# Mutating a minibinder against a dioxygenase small subunit

The target is the small subunit of 3-phenylpropionate/cinnamic acid dioxygenase from Saccharopolyspora.

Target sequence: MSTAEVRAEVEDLLAAYALGYDEGDPELIAECFTADAELSLEVGGEEPAGPFRGREAIVEMMRATARSQSDRRRHVLTNLVLQHEGDRARARCYLTLFAVADGALRAVTTGDYLTEMHRTEQGWRLTRLRIRLDLPY

Starting binder: SEEKKEAIEELAEETEELAEEHGAEDEPSYPLFKYMLRKFRRHPDDPNVQEVVVEAAEEVLEELENQ

Structure prediction before any mutation:
Amino acid sequence: MSTAEVRAEVEDLLAAYALGYDEGDPELIAECFTADAELSLEVGGEEPAGPFRGREAIVEMMRATARSQSDRRRHVLTNLVLQHEGDRARARCYLTLFAVADGALRAVTTGDYLTEMHRTEQGWRLTRLRIRLDLPY
Amino acid sequence: SEEKKEAIEELAEETEELAEEHGAEDEPSYPLFKYMLRKFRRHPDDPNVQEVVVEAAEEVLEELENQ
């Protein structure tokens, strides 16, 4: 595959992840990860959370986190930089996280994603997601 | 209420003690419980956070009981 084709698929993968969380769709989130994927979360001023090992643990963490929140969130991913070789890829992007509650919009936090991915029969899937946030979310 | 928050903190402390005693710190549910406990201590009056930390603690305790 060309780099442009890989970039398009990776952008779709990261968008599916963000939509899966924001729309409360755990099956869409699950489809973004390989079975043995790992996720970690680092927040400035706090101890790191995780690693959450395996697709099931990642999905459960996302569901519990979403249930702990009473607002409507929008994960906006930008500034994607991609490198790939064969069936493996790495990407970095920024996160800007917005929330809406009680008729008000606020910026919750910013950060970046460091990702590792593998090409499967179903397309590109996350094998590792390292979330680094500037503030708690 | 202050009583509810105290009960949740007691449950969380008991869960940590039992997990450490039984070497369950490596169990799949423990990282989630620890993360939700951190959220609860930051937002102890939020009923959604209260609910999820209790559920996470109960999942750890169920794993310990069934093993």

However plausible, all structures and binding effects here are computed, not measured.

## Round 1: Arg38→Lys + Arg42→Ile + Val52→Thr

What happens when two binder arginines and a valine are replaced?

Prediction: The variant ranks lower than its parent, the starting design. Both arginines, on helix 2, form salt bridges with target Glu46, and neither replacement does. Lys38 keeps a hydrogen bond to the target's Glu47 backbone, Ile42 rests on target Pro136, and Thr52 retains valine's contacts. Leaving Glu46 without either partner may be the cost.

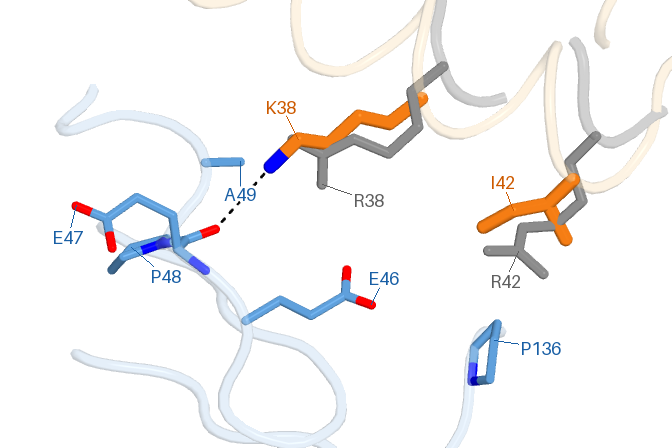
Arg38→Lys + Arg42→Ile near target Glu46, Glu47 and Pro136, with old side chains gray, new ones orange and target residues blue. The close-ups each come from a single predicted structure, whose polar contacts are dashed; only those that persist from model to model count as bonds in the text.

## Round 2: Leu32→Tyr + Val52→Leu

How do larger side chains fare here?

Prediction: Binding is expected to be far weaker. In the parent, Leu32 fits against target Glu60, Met61 and Ala64, and Val52 against Arg67 and Ser68 on the same target helix. Extra bulk may crowd that helix, but the variant cannot be placed reliably.

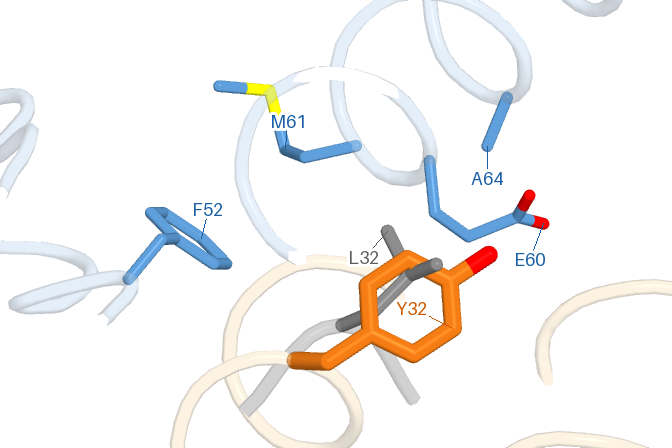
Leu32→Tyr beside target Phe52, Glu60, Met61 and Ala64.

## Round 3: Met36→Glu + Arg38→Pro + Val52→Glu

What do two glutamates and a proline do?

Prediction: They are computed to be strongly unfavorable, with no dependable bound structure. Charges replace nonpolar side chains, including Met36 against target Ala64 and Thr65, and proline could distort the binder's helix 2.

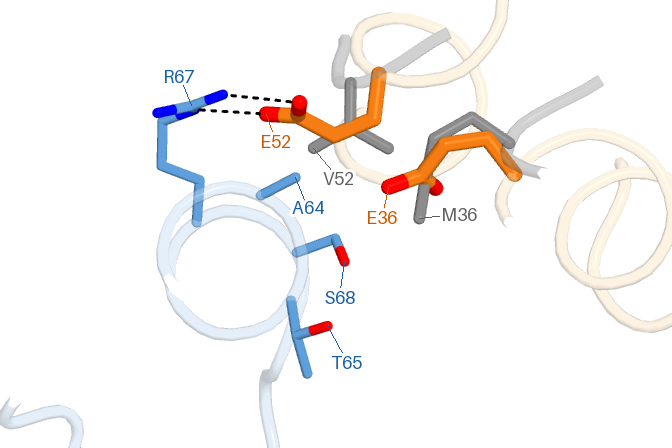
Met36→Glu + Val52→Glu near target Ala64, Thr65, Arg67 and Ser68.

## Round 4: Pro31→Ile + Lys39→Arg + Asp46→Asn

What follows from two mutations in helix 2 and one in a loop?

Prediction: The rank is essentially unchanged, and the parent stays. Ile31 covers target Gly50 as well as Phe52, Arg39 adds a hydrogen bond to target Ser68, and Asn46 remains peripheral. Binder Leu32 loses target Glu60 and Ala64, perhaps offsetting the gains.

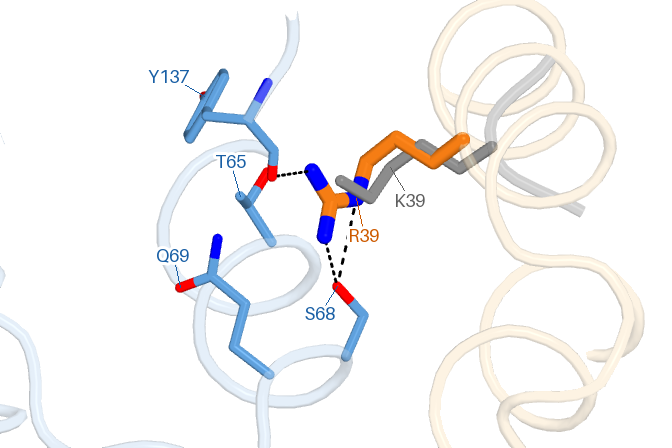
Lys39→Arg near target Ser68 and Tyr137.

## Round 5: Arg38→Asn + Val52→Asp

Do short polar side chains suit these positions?

Prediction: The pair comes out behind, and its placement is uncertain. Asparagine may be too short to reach the target's Glu47 backbone, while aspartate puts a charge where valine supplies nonpolar packing.

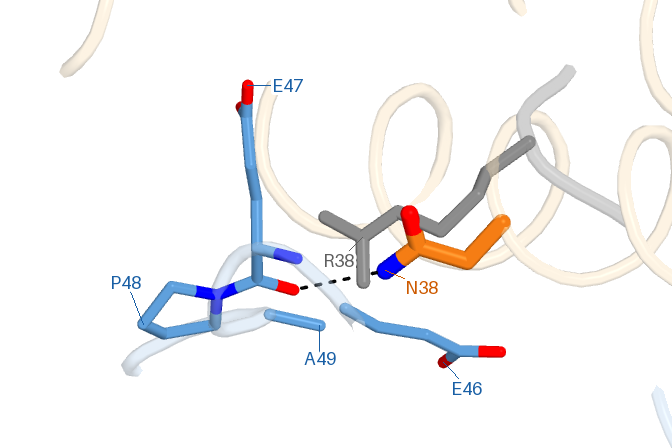
Arg38→Asn beside target Glu46 through Ala49.

## Round 6: Tyr35→Leu + Lys39→His

What if helix 2 loses one ring and gains another?

Prediction: The variant ranks about level with the parent and is not kept. Tyr35 touches target Leu41 and Ala49 and hydrogen-bonds to target Tyr137; Leu35 instead nestles among target Leu41, Phe52 and Met61. His39 both packs against and hydrogen-bonds to Tyr137, whereas lysine bonds to its backbone. The new packing may compensate for the missing hydroxyl.

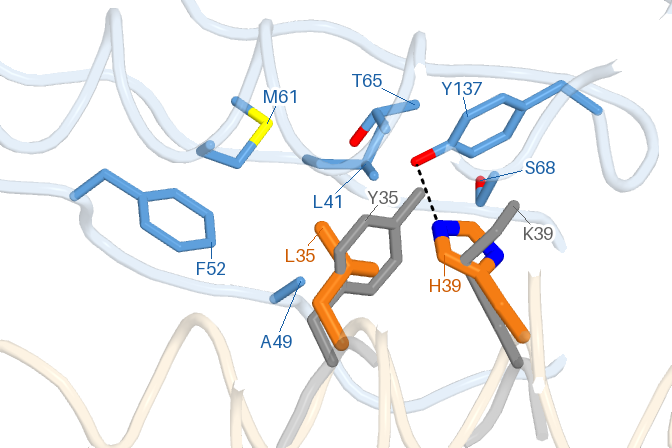
Tyr35→Leu + Lys39→His among target Leu41, Phe52, Met61 and Tyr137.

## Round 7: Lys39→Asp + Glu51→Lys + Val52→Lys

How does rearranging the binder's charges play out?

Prediction: This design ranks far lower and has no trustworthy pose. Both new lysines would lie near target Arg67, inviting repulsion. Asp39 also cannot donate lysine's hydrogen bond to the target's Tyr137 backbone.

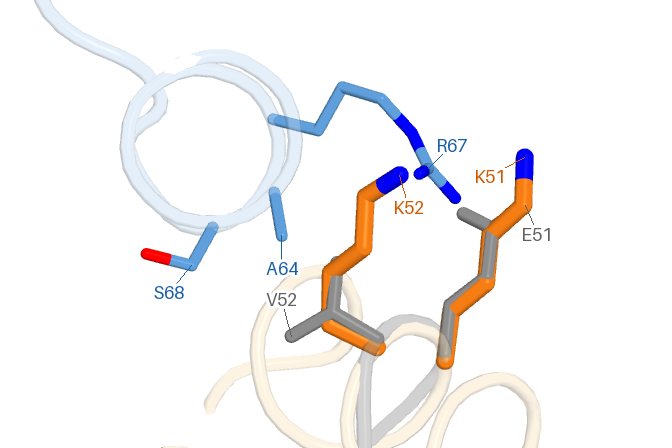
Glu51→Lys + Val52→Lys laid onto the parent's pose, near target Ala64, Arg67 and Ser68.

## Round 8: Pro31→Ile + Asp46→Asn + Val52→Ala

What if two mutations from round 4 return alongside an alanine?

Prediction: The variant is predicted to bind more weakly. Ile31 and Asn46 behave as before, but Ala52 only grazes target Ala64 and Ser68, giving up valine's packing on target Arg67 and Ser68. Comparison with round 4 suggests alanine is too small, although Arg39 is also absent here.

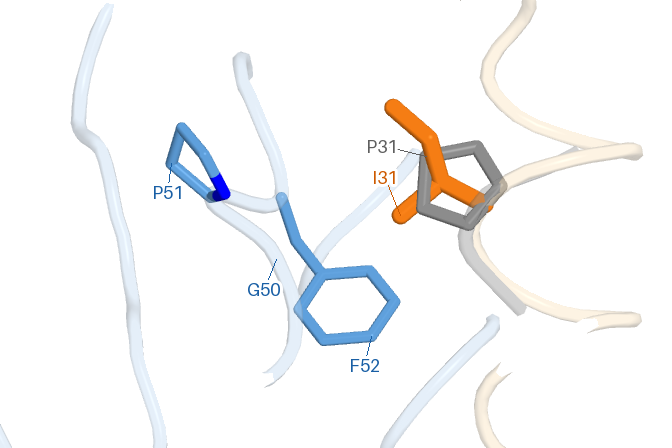
Pro31→Ile beside target Gly50, Pro51 and Phe52.

## Round 9: Lys39→Phe + Arg42→Pro + Val49→Thr

What comes of removing two positive charges and adding a threonine?

Prediction: The design falls far behind, without a reliable model of the complex. Phe39 cannot make lysine's hydrogen bond to target Tyr137. Pro42 cannot form a salt bridge with target Glu46 and may disrupt its own helix. Binder Val49 has little target contact to lose.

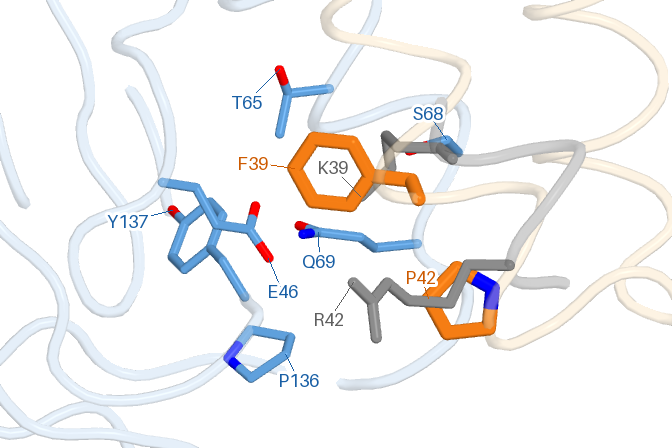
Lys39→Phe + Arg42→Pro near target Glu46, Ser68, Pro136 and Tyr137.

## Round 10: Leu32→Ile + Tyr35→Arg + Glu55→Leu

How does the interface respond to changes across helices 2 and 3?

Prediction: Much weaker binding is expected, and no pose is convincing. Arg35 would bring charge to the target's nonpolar Leu41 and Ala49, Leu55 forfeits the salt bridge to target Arg67, and Ile32 alters the shape facing target Met61. Any of these could contribute.

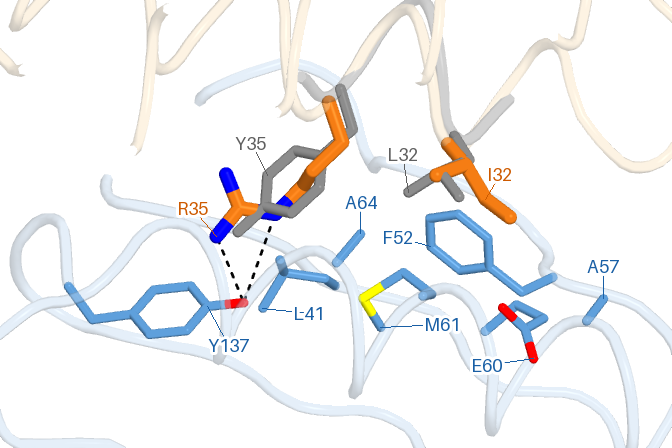
Leu32→Ile + Tyr35→Arg among target Leu41, Phe52, Met61 and Tyr137.

## Round 11: Arg38→Gln + Val53→Phe

What do a neutral amide and a larger hydrophobic residue bring?

Prediction: The pair ranks higher and becomes the parent. Gln38 gives up the salt bridge to target Glu46 but keeps the bond to the target's Glu47 backbone, so charge appears dispensable here. Binder Tyr35 gains target Phe52 and a hydrogen bond to target Thr65, Lys39 bonds to target Ser68, and Met36 loosens from target Ala64. Phe53 makes no lasting target contact and might act within the binder. Neither mutation can be credited alone.

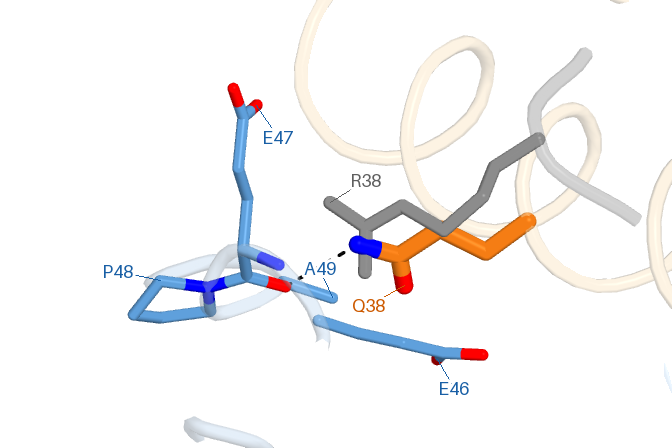
Arg38→Gln beside target Glu46 through Ala49.

## Round 12: Pro31→Val + Met36→His + Arg42→Ile

How does the new parent take three mutations along helix 2?

Prediction: They are computed to be highly unfavorable. Val31 adds target Gly50, and His36 meets target Ala64. Ile42 lies against target Pro136 and Tyr137 but loses arginine's salt bridge to target Glu46 and its bond to the Tyr137 backbone. As in round 1, nonpolar contact seems a poor substitute for this arginine.

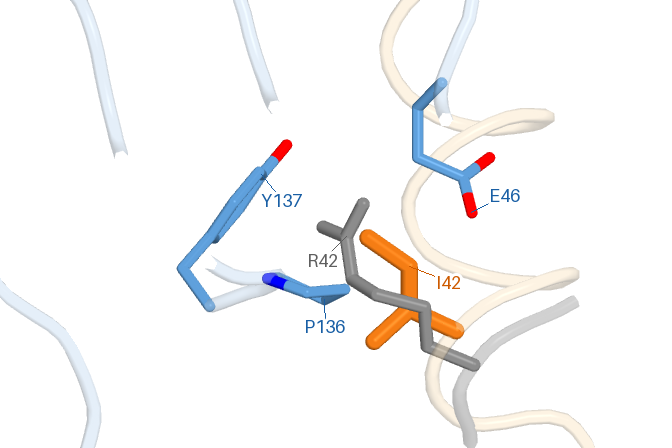
Arg42→Ile near target Glu46, Pro136 and Tyr137.

## Round 13: His43→Asn + Asp46→Asn

What is the effect of two asparagines in the binder's loop?

Prediction: The variant comes out behind. His43 touches target Tyr137 and hydrogen-bonds to its backbone, whereas Asn43 holds no steady contact. Binder Lys39 and Arg42 also lose hydrogen bonds. Since Asn46 still just brushes target Ser68, losing histidine is the likelier cause.

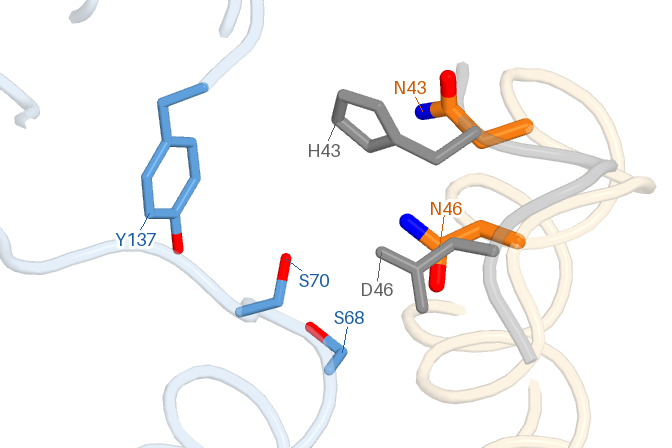
His43→Asn + Asp46→Asn near target Ser68, Ser70 and Tyr137.

## Round 14: Tyr35→Gln + Asn48→Phe

What if an aromatic residue becomes an amide, and an amide becomes aromatic?

Prediction: The result ranks far lower, with no credible placement. In the parent, Tyr35 contacts target Leu41, Ala49, Phe52 and Met61, a hydrophobic patch that glutamine probably fills poorly. Phe48 may also be too bulky beside target Ser68.

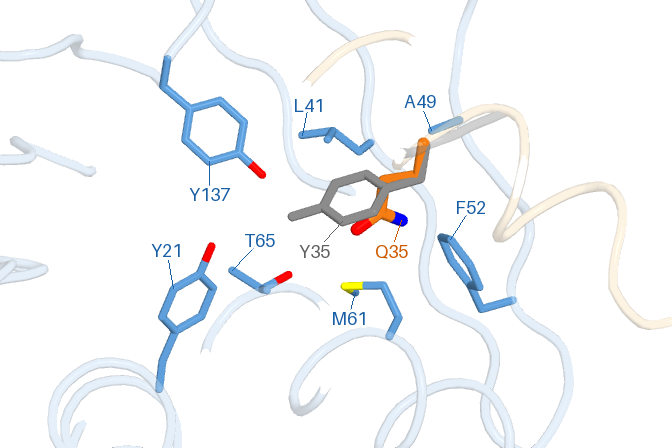
Tyr35→Gln laid onto the parent's pose, among target Leu41, Ala49, Phe52 and Met61.

## Round 15: Pro31→Ile + Asp46→Asn + Ala56→Val

How do Ile31 and Asn46 fare with a new valine in helix 3?

Prediction: This design is predicted to bind more tightly and becomes the parent. Ile31 again spans target Gly50 and Phe52, binder Leu32 gains Phe52, and Met36 regains target Ala64, though binder Lys39 and Arg42 each lose a hydrogen bond. Asn46 only skims the target, and Val56 has no stable contact with it. Ile31 and Asn46 bring no gain in rounds 4 and 8, so Val56 or the changed parent may matter; the contacts do not settle which.

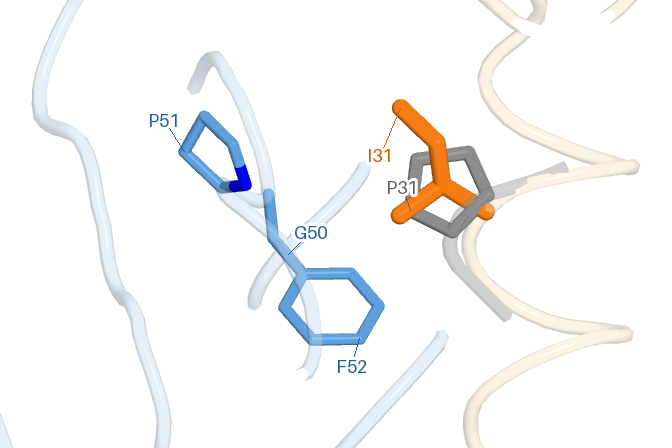
Pro31→Ile next to target Gly50, Pro51 and Phe52.

## Round 16: Met36→Asn + Lys39→His + Glu55→Tyr

What happens when His39 returns in different company?

Prediction: The combination comes out far behind, its pose unresolved. Asn36 would offer target Ala64 less nonpolar surface, and Tyr55 cannot keep the salt bridge to target Arg67. His39, replacing a lysine against target Ser68, is tolerated in round 6, making the other two likelier causes.

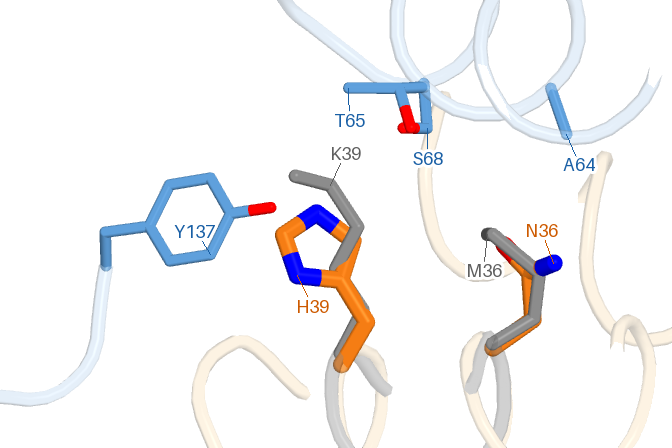
Met36→Asn + Lys39→His laid onto the parent's pose, near target Ala64, Thr65, Ser68 and Tyr137.

## Which design ranks highest?

The round 15 design does, carrying Pro31→Ile + Arg38→Gln + Asp46→Asn + Val53→Phe + Ala56→Val. It ranks far above the start, and its interface is predicted with confidence.

Final binder: SEEKKEAIEELAEETEELAEEHGAEDEPSYILFKYMLQKFRRHPDNPNVQEVFVEVAEEVLEELENQ

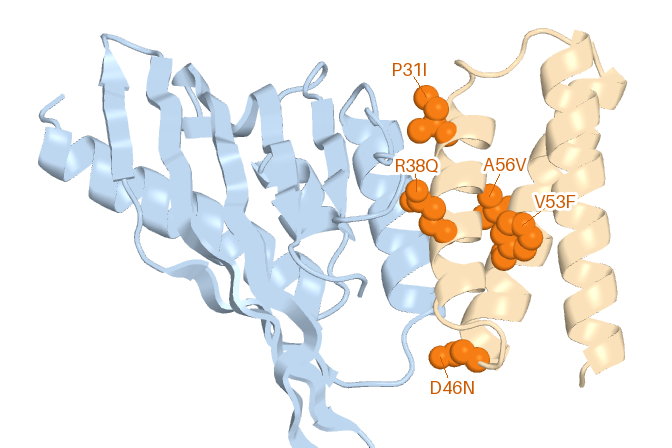
The final complex, with the target pale blue, the binder pale orange and mutated side chains as orange spheres.

## What does this target want from a binder?

The predictions favor a hydrophobic center on helix 2, with binder Ile31, Leu32, Tyr35 and Met36 covering target Leu41, Phe52, Met61 and Ala64. Tyr35 adds hydrogen bonds to target Thr65 and Tyr137, although leucine is tolerated there alongside His39.

Around that center, they favor polar partners: Gln38 for the target's Glu47 backbone, Arg42 for target Glu46, His43 for the target's Tyr137 backbone and Glu55 for target Arg67. Binder position 52 appears to prefer valine against target Ala64, Arg67 and Ser68, since every variant replacing it ranks lower. Larger hydrophobic residues at binder positions 53 and 56 accompany the gains without steadily touching the target.

The predictions disfavor charged or small polar residues in the hydrophobic center, proline at binder positions 38 and 42, and loss of the Arg42 or Glu55 salt bridge. Because every round combines mutations, each of these preferences is an inference.